# Editing a nanobody against a bacterial pyridoxamine 5'-phosphate oxidase N-terminal domain-containing protein

Target sequence: MKELQEYFENSKGFGVLATADSNGKVNAAIYSRPHFLEKETVTFIMRDRLTHHNLQSNPSATFLFVEEGAGFQGKRLYLKKTREENNPELVKKIKRRKLNDDNEEPTFLVYFTVEKELPLIGA

Starting nanobody, numbered sequentially along the chain: QVKLEESGGGSVQAGGSLRLSCAASGHIGSYYPMGWFRQVPGKEREGVARINRDYGSTWYADSVRDRFTISQDNAKNTVYLQMNSLKLEDTAIYYCTLTLLGDGDYAKDKYVWGQGTQVTVSS

Predicted starting complex, target first:
Amino acid sequence: MKELQEYFENSKGFGVLATADSNGKVNAAIYSRPHFLEKETVTFIMRDRLTHHNLQSNPSATFLFVEEGAGFQGKRLYLKKTREENNPELVKKIKRRKLNDDNEEPTFLVYFTVEKELPLIGA
Amino acid sequence: QVKLEESGGGSVQAGGSLRLSCAASGHIGSYYPMGWFRQVPGKEREGVARINRDYGSTWYADSVRDRFTISQDNAKNTVYLQMNSLKLEDTAIYYCTLTLLGDGDYAKDKYVWGQGTQVTVSS
Repeated sequence: MKELQEYFENSKGFGVLATADSNGKVNAAIYSRPHFLEKETVTFIMRDRLTHHNLQSNPSATFLFVEEGAGFQGKRLYLKKTREENNPELVKKIKRRKLNDDNEEPTFLVYFTVEKELPLIGA
Repeated sequence: QVKLEESGGGSVQAGGSLRLSCAASGHIGSYYPMGWFRQVPGKEREGVARINRDYGSTWYADSVRDRFTISQDNAKNTVYLQMNSLKLEDTAIYYCTLTLLGDGDYAKDKYVWGQGTQVTVSS
């Protein structure tokens, strides 16, 4: 887990978080690198959109991270949601980017364990 | 192009009820959330109610919670706002909206707006 934290803190790229509803209907959206707030977990800040909605009924997710540059370097993380919280003070403290922060829309800290870690294009 | 047509506005005494309708034209399906905003002259628009039509979640402003109910008829691409126990402060122009929905950290929403329908509550 410390190795994964160091990786994301020192890597540039973009990530895709994939989720599904209870019937298996999939969704994917662009999410920033995760935060590391608890032992053995990764945490995503997310608004109350389809990604968050899917995670209310199906805790499974995949995070596909593509490093900046050529060569298709990166990681795939297989994730399972364990809990979430609404904590605006903590979100304000840790978020890396100000985007759409002018509103009453709630944000959530969603916590995951990492079930598998794979290279982006490896198995 | 998506167009929104509101109906059902009018005048009513305090304590009464009205039902607003909003039909979306075009082939949009249930993917995009729909909802209602209202505007009192001289003030900014405020959100009233919203429904995500794919997964059924609803949101209401605190000032209307338990008095207003948003519902849908996806076969007609229509949403309804049942407004009960109306108060003088509910007087406003009510706008139907459709949200071209974003997801993820970098997404931005775009609203499609109806022309508005007047609701007047008198004592």

All structures and binding effects described here come from computational prediction rather than laboratory measurement.

## Trial 1: P33K

P33, in the binder's CDR1, has no steady contact with the target. The predicted verdict on P33K is improved binding, so this variant becomes the parent, the design that further edits build on.

K33 forms a salt bridge with target D102, and binder Y31 now rests against target R49. The charge pair may help, but so may simply freeing the backbone from proline's ring.

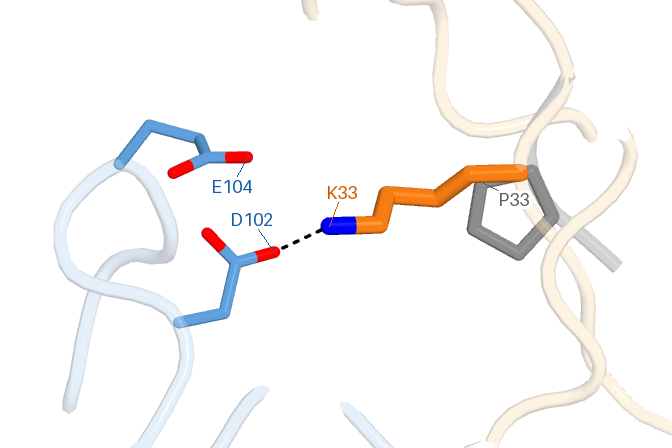
P33K near target D102 and E104, with the old binder laid onto the new pose, the old side chain gray, the new one orange and target residues blue. Only one of the repeated predictions is pictured each time, with dashes for its possible hydrogen bonds; a bond that most other predictions lack is treated as absent in the text.

## Trial 2: Y55W

In CDR2, the parent's Y55 lies against target H53 and hydrogen bonds to its side chain and backbone. For the Y55W variant, the modelled result is a gain over the parent, and the edit is carried forward.

W55 gives up those hydrogen bonds but spreads across target R49, L50 and H53. Its broader ring probably covers this partly helical patch better. Binder F37 and S57 also pick up target E104 and D48, respectively, while binder Y31 leaves R49.

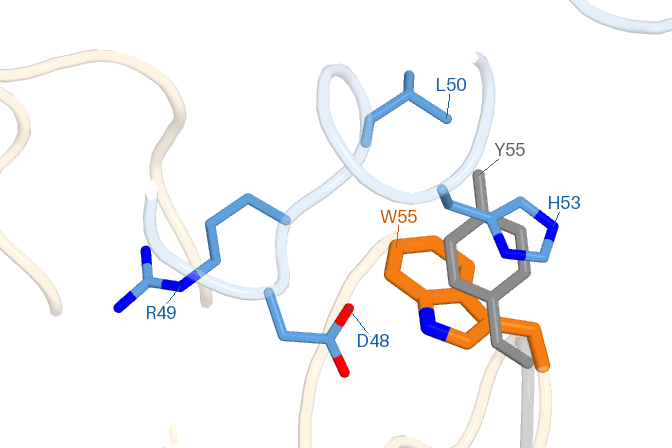
Y55W beside target D48, R49, L50 and H53, with the old binder laid onto the new pose.

## Trial 3: G104A

Binder G104, in CDR3, hydrogen bonds through its backbone to target R47. Predicted binding with G104A worsens sharply, and the parent stays.

The variant cannot be placed on the target with confidence. Alanine adds only a methyl group, so the loop may have no spare room here, or may need a backbone shape that glycine adopts most easily.

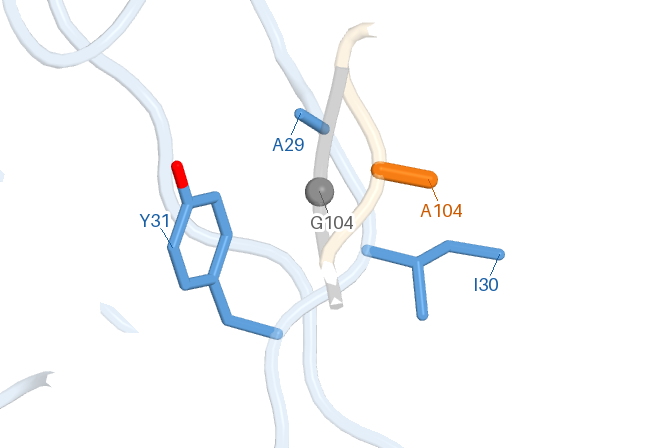
G104A with target A29, I30 and Y31.

## Trial 4: K33D

In the current parent, K33 pairs with target E105 and sits near the like-charged target R49. By comparison, the binder carrying K33D shows essentially no change in predicted affinity, and K33 is kept.

D33 makes no steady contact. Binder F37 and R50 lose target E104 and binder S57 loses target D48, while binder Y106 gains target S32. Since reversing the charge costs so little, the first trial's benefit may owe more to removing proline than to a salt bridge.

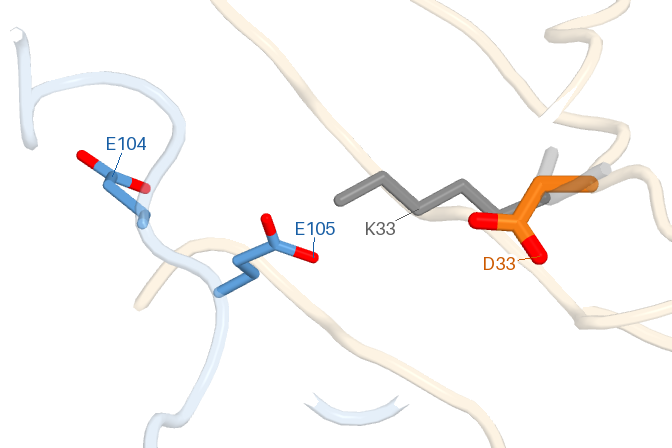
K33D near target E104 and E105.

## Trial 5: D105P

D105, in CDR3, makes a backbone-to-backbone hydrogen bond with target I30, leans on target Y31, and hydrogen bonds to the side chain and backbone of target S32. With D105P, computed binding deteriorates relative to the parent, and the edit is dropped.

P105 still touches Y31 and finds a backbone bond to target N100, but the I30 and S32 bonds disappear. Binder F37, S57 and Y106 lose contacts too. Proline has neither a backbone NH nor a polar side chain, which probably makes it a poor partner for this strand and the loop after it.

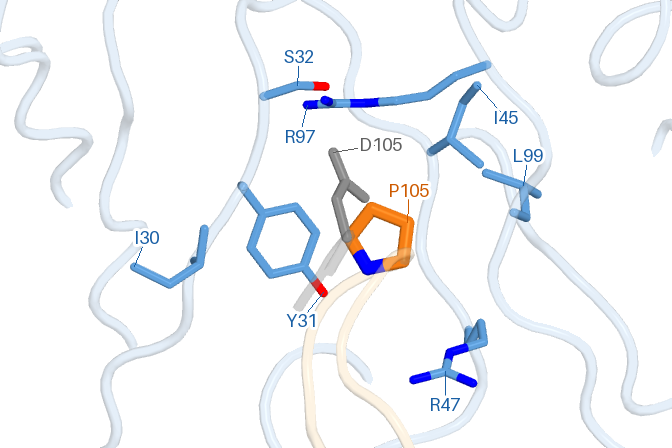
D105P among target I30, Y31, S32, R97 and L99.

## Trial 6: D103N

Binder D103, in CDR3, hydrogen bonds to target N27, Y31 and T51, including the T51 backbone, and nestles against A29, R49 and T51. The predicted effect of D103N is severely detrimental, so aspartate stays.

No reliable bound arrangement emerges. Asparagine is nearly the same size, but it is neutral and replaces an accepting oxygen with a donating NH2. The site appears to need a charged carboxylate that can accept hydrogen bonds from all around.

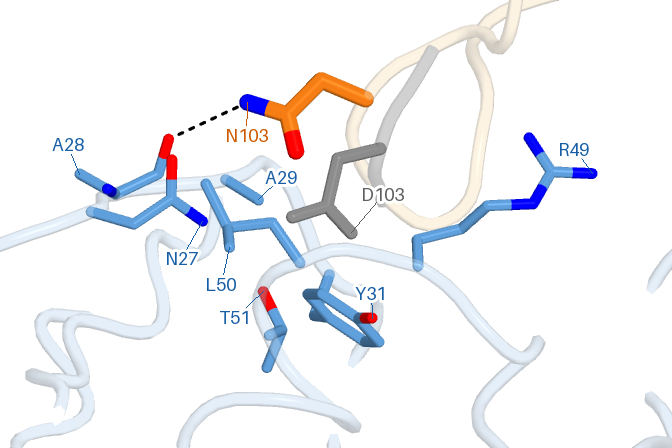
D103N among target N27, A29, Y31, R49 and T51.

## Trial 7: G102E

The backbone of binder G102, also in CDR3, hydrogen bonds to target R49. The computed verdict on G102E is reduced binding, and the parent stands.

E102 keeps the backbone bond but gains no salt bridge with the arginine, and binder F37 loses target E104. The contacts explain little, though the loop may depend on glycine's flexibility.

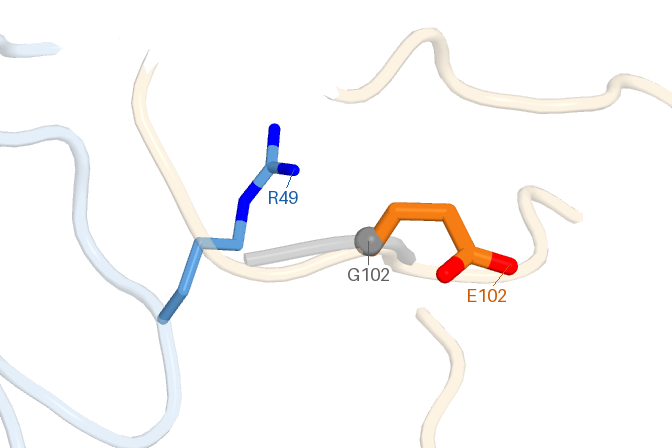
G102E next to target R49.

## Trial 8: L101F

Binder L101, in CDR3, lies against target R49. For L101F, the binding prediction is rough parity with the parent, so leucine remains.

F101 covers the same arginine. Binder D103 adds contact with target L50 and binder D105 a backbone bond to target R97, while binder D109 comes near the like-charged target D101. Either sizeable hydrophobic side chain seems to suit the surface of R49.

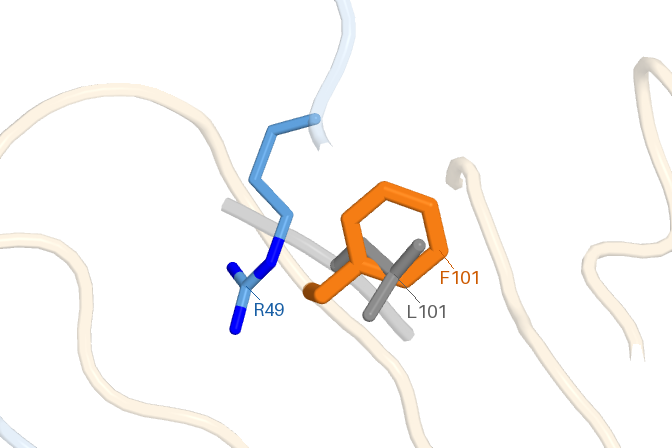
L101F next to target R49.

## Trial 9: L101P

Here proline replaces the same binder leucine that rests on target R49. Modelled binding with L101P worsens, and the edit is set aside.

P101 still touches R49, but contacts shift elsewhere. Binder K33 and W55 gain hydrogen bonds to target D48 and H53, respectively, while binder Y31, R50 and S57 lose target L50, E104 and D48. Proline's constraint on the CDR3 backbone may be unsettling the fit.

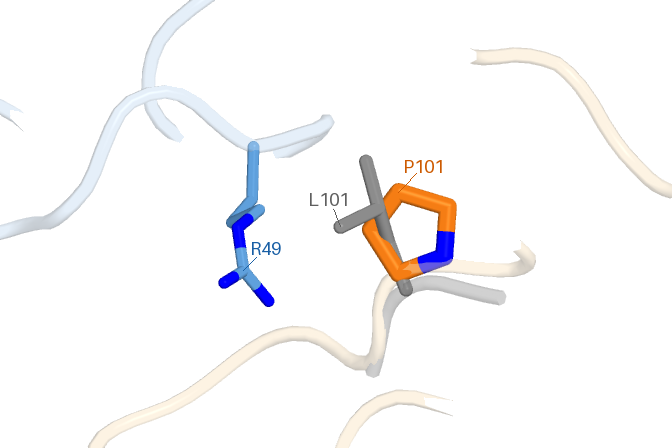
L101P next to target R49.

## Trial 10: D105M

This edit puts methionine at binder D105, which bonds to target I30 and S32 and touches target Y31. Compared with the parent, D105M shows a loss of predicted affinity and is not kept.

M105 preserves the I30 backbone bond and lies against target Y31, S32 and L99. It loses the S32 hydrogen bonds, as proline does, and nonpolar contact apparently cannot make up for them.

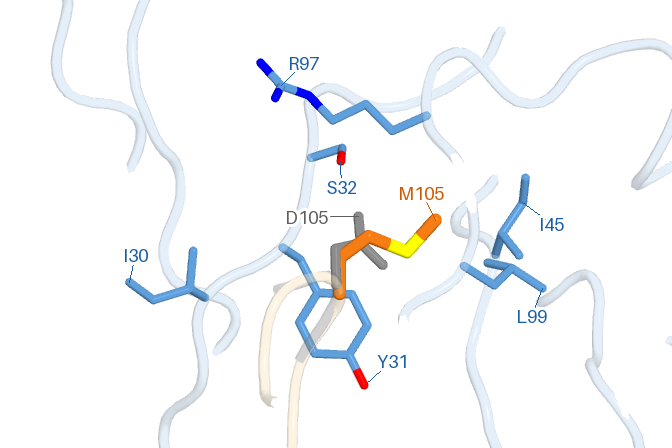
D105M among target I30, Y31, S32 and L99.

## Trial 11: G104L

Leucine replaces binder G104, whose backbone bonds to target R47. Relative to the parent, expected binding deteriorates greatly with G104L, so glycine stays.

As with alanine, the complex cannot be modelled with confidence. A small and a large side chain both do badly, suggesting that the position suits having none at all.

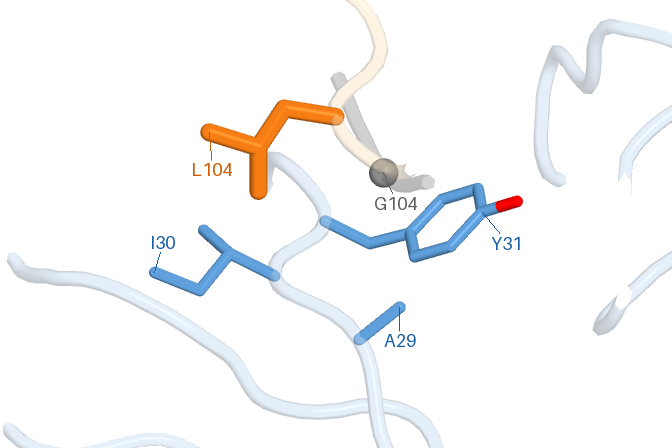
G104L with target A29, I30 and Y31.

## Trial 12: D103I

Isoleucine takes the place of binder D103, the hydrogen-bond partner of target N27, Y31 and T51. The modelled effect of D103I is strongly unfavorable, and the parent is retained.

The variant's position on the target is uncertain. A hydrocarbon side chain would leave those polar groups without a partner. Together with D103N, this points to a specific need for the carboxylate.

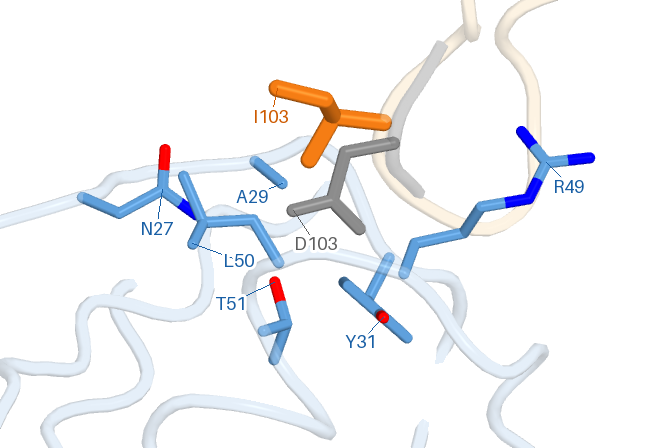
D103I among target N27, A29, Y31, R49 and T51.

## Trial 13: Y106T

Binder Y106, in CDR3, sits against target I30 and R97. The predicted verdict on Y106T is weaker binding, so tyrosine stays.

T106 only grazes those residues. Threonine keeps a hydroxyl, but probably lacks the reach and flat surface needed to cover an isoleucine and a long arginine side chain together.

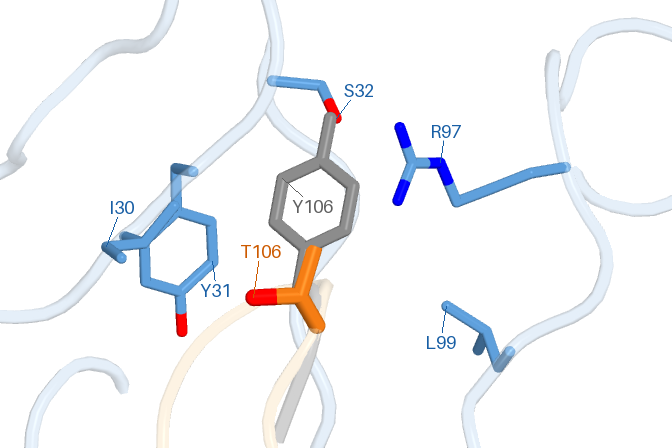
Y106T near target I30, S32 and R97.

## Trial 14: A107Y

Binder A107, in CDR3, makes a backbone hydrogen bond to target R47. For A107Y, the computed binding result is a loss relative to the parent, and the edit is discarded.

Y107 merely brushes target N100, and the backbone bonds to R47 vanish from both this position and binder G104. The bulky ring likely disturbs the way the loop holds that arginine.

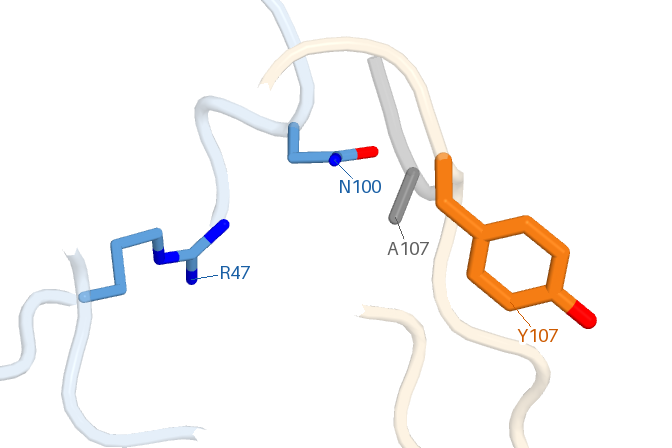
A107Y near target R47 and N100.

## Trial 15: D109F

Binder D109, in CDR3, forms a salt bridge with target R49. Predicted binding with D109F worsens greatly, and aspartate is kept.

F109 touches target R49, N100, D102 and E105. Binder D105 and Y111 gain hydrogen bonds to target R97 and D102, respectively, while binder R50 loses its salt bridge with target E104. Despite the added contact, a nonpolar ring seems a poor exchange for the charge partner of R49 in such polar surroundings.

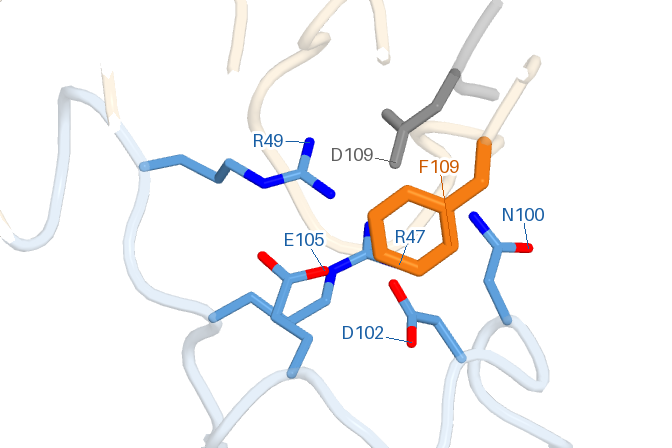
D109F among target R47, R49, N100, D102 and E105.

## Trial 16: D105Y

Tyrosine now replaces binder D105, with its bonds to target I30 and S32 and its contact with target Y31. Against the parent, the binder carrying D105Y shows lower modelled affinity, so D105 remains.

Y105 keeps the I30 bond, touches target Y31, S32, I45 and L99, and hydrogen bonds to the backbone of target R97. Binder D103 and Y106 gain contacts as well. Yet like proline and methionine, it gives up the S32 hydrogen bonds and the negative charge, which seem to matter more than added surface.

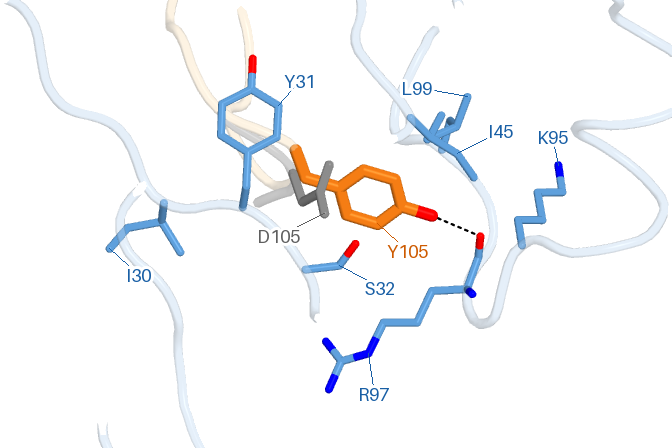
D105Y among target I30, Y31, S32, I45, R97 and L99.

## Trial 17: R50H

Binder R50, in CDR2, forms a salt bridge with target E104. With R50H, predicted binding improves, and this variant becomes the parent.

H50 makes only slight contact with E104. Binder Y106 gains target S32, and binder K33 loses both its salt bridge with target E105 and its closeness to target R49. Easing that repulsion may help, but the contacts do not clearly explain the gain.

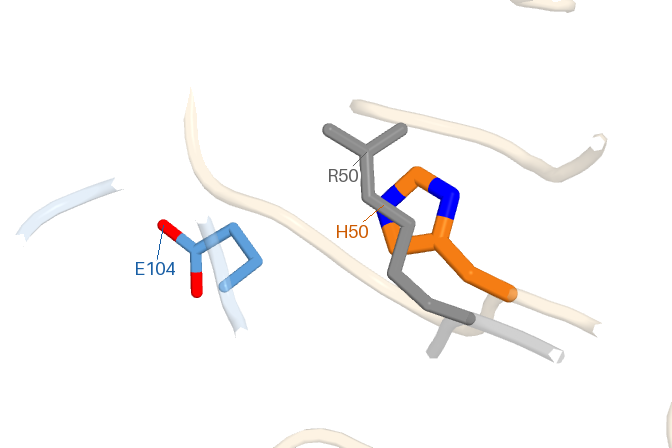
R50H next to target E104.

## Trial 18: W55Y

This edit restores tyrosine at binder W55, which spans target R49, L50 and H53. The computed effect of W55Y on binding is detrimental, so tryptophan stays.

Y55 touches only H53, and binder Y106 loses target S32. The result mirrors trial 2 in a different parent, supporting the idea that the wider ring's coverage matters.

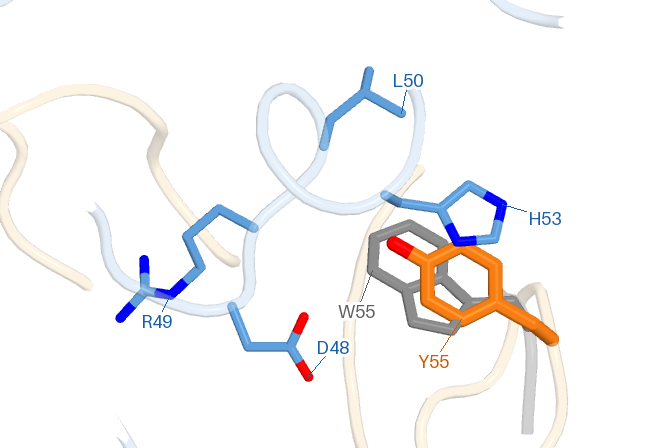
W55Y beside target D48, R49, L50 and H53.

## The final design

The best design carries P33K, R50H and Y55W, with CDR3 unchanged. It is predicted to bind far better than the starting nanobody, although its modelled interface is only moderately confident.

Final sequence: QVKLEESGGGSVQAGGSLRLSCAASGHIGSYYKMGWFRQVPGKEREGVAHINRDWGSTWYADSVRDRFTISQDNAKNTVYLQMNSLKLEDTAIYYCTLTLLGDGDYAKDKYVWGQGTQVTVSS

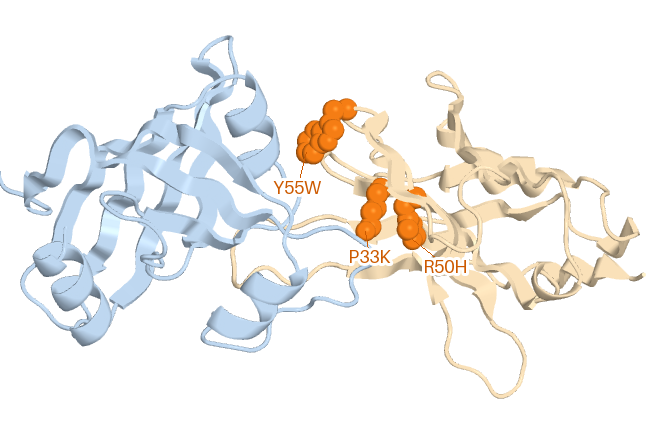
The whole final complex, with the target pale blue, the binder pale orange and side chains that differ from the start as orange spheres.

## What this target wants from a binder

The predictions favor an interface carried by CDR3, with aspartates in specific places. Binder D103 sits among target N27, Y31 and T51, where even asparagine is a poor substitute. Binder D105 bonds to target I30 and S32, and binder D109 pairs with target R49.

Between these anchors, small residues do best. Glycine at binder 102 and 104 and alanine at 107 present the backbone to target R49 and R47, with 104 the least forgiving.

Larger side chains are favored where they can lie across the target's surface: leucine or phenylalanine at binder 101 on R49, tyrosine at 106 on I30 and R97, and tryptophan at 55 over R49, L50 and H53. Binder 33 accepts either lysine or aspartate, and histidine beats arginine at 50, so salt bridges to the target's acidic loop appear dispensable.

The predictions argue against proline at binder 101 or 105, added bulk at the small positions, and trading the CDR3 aspartates for hydrophobic residues, even ones that touch more of the target.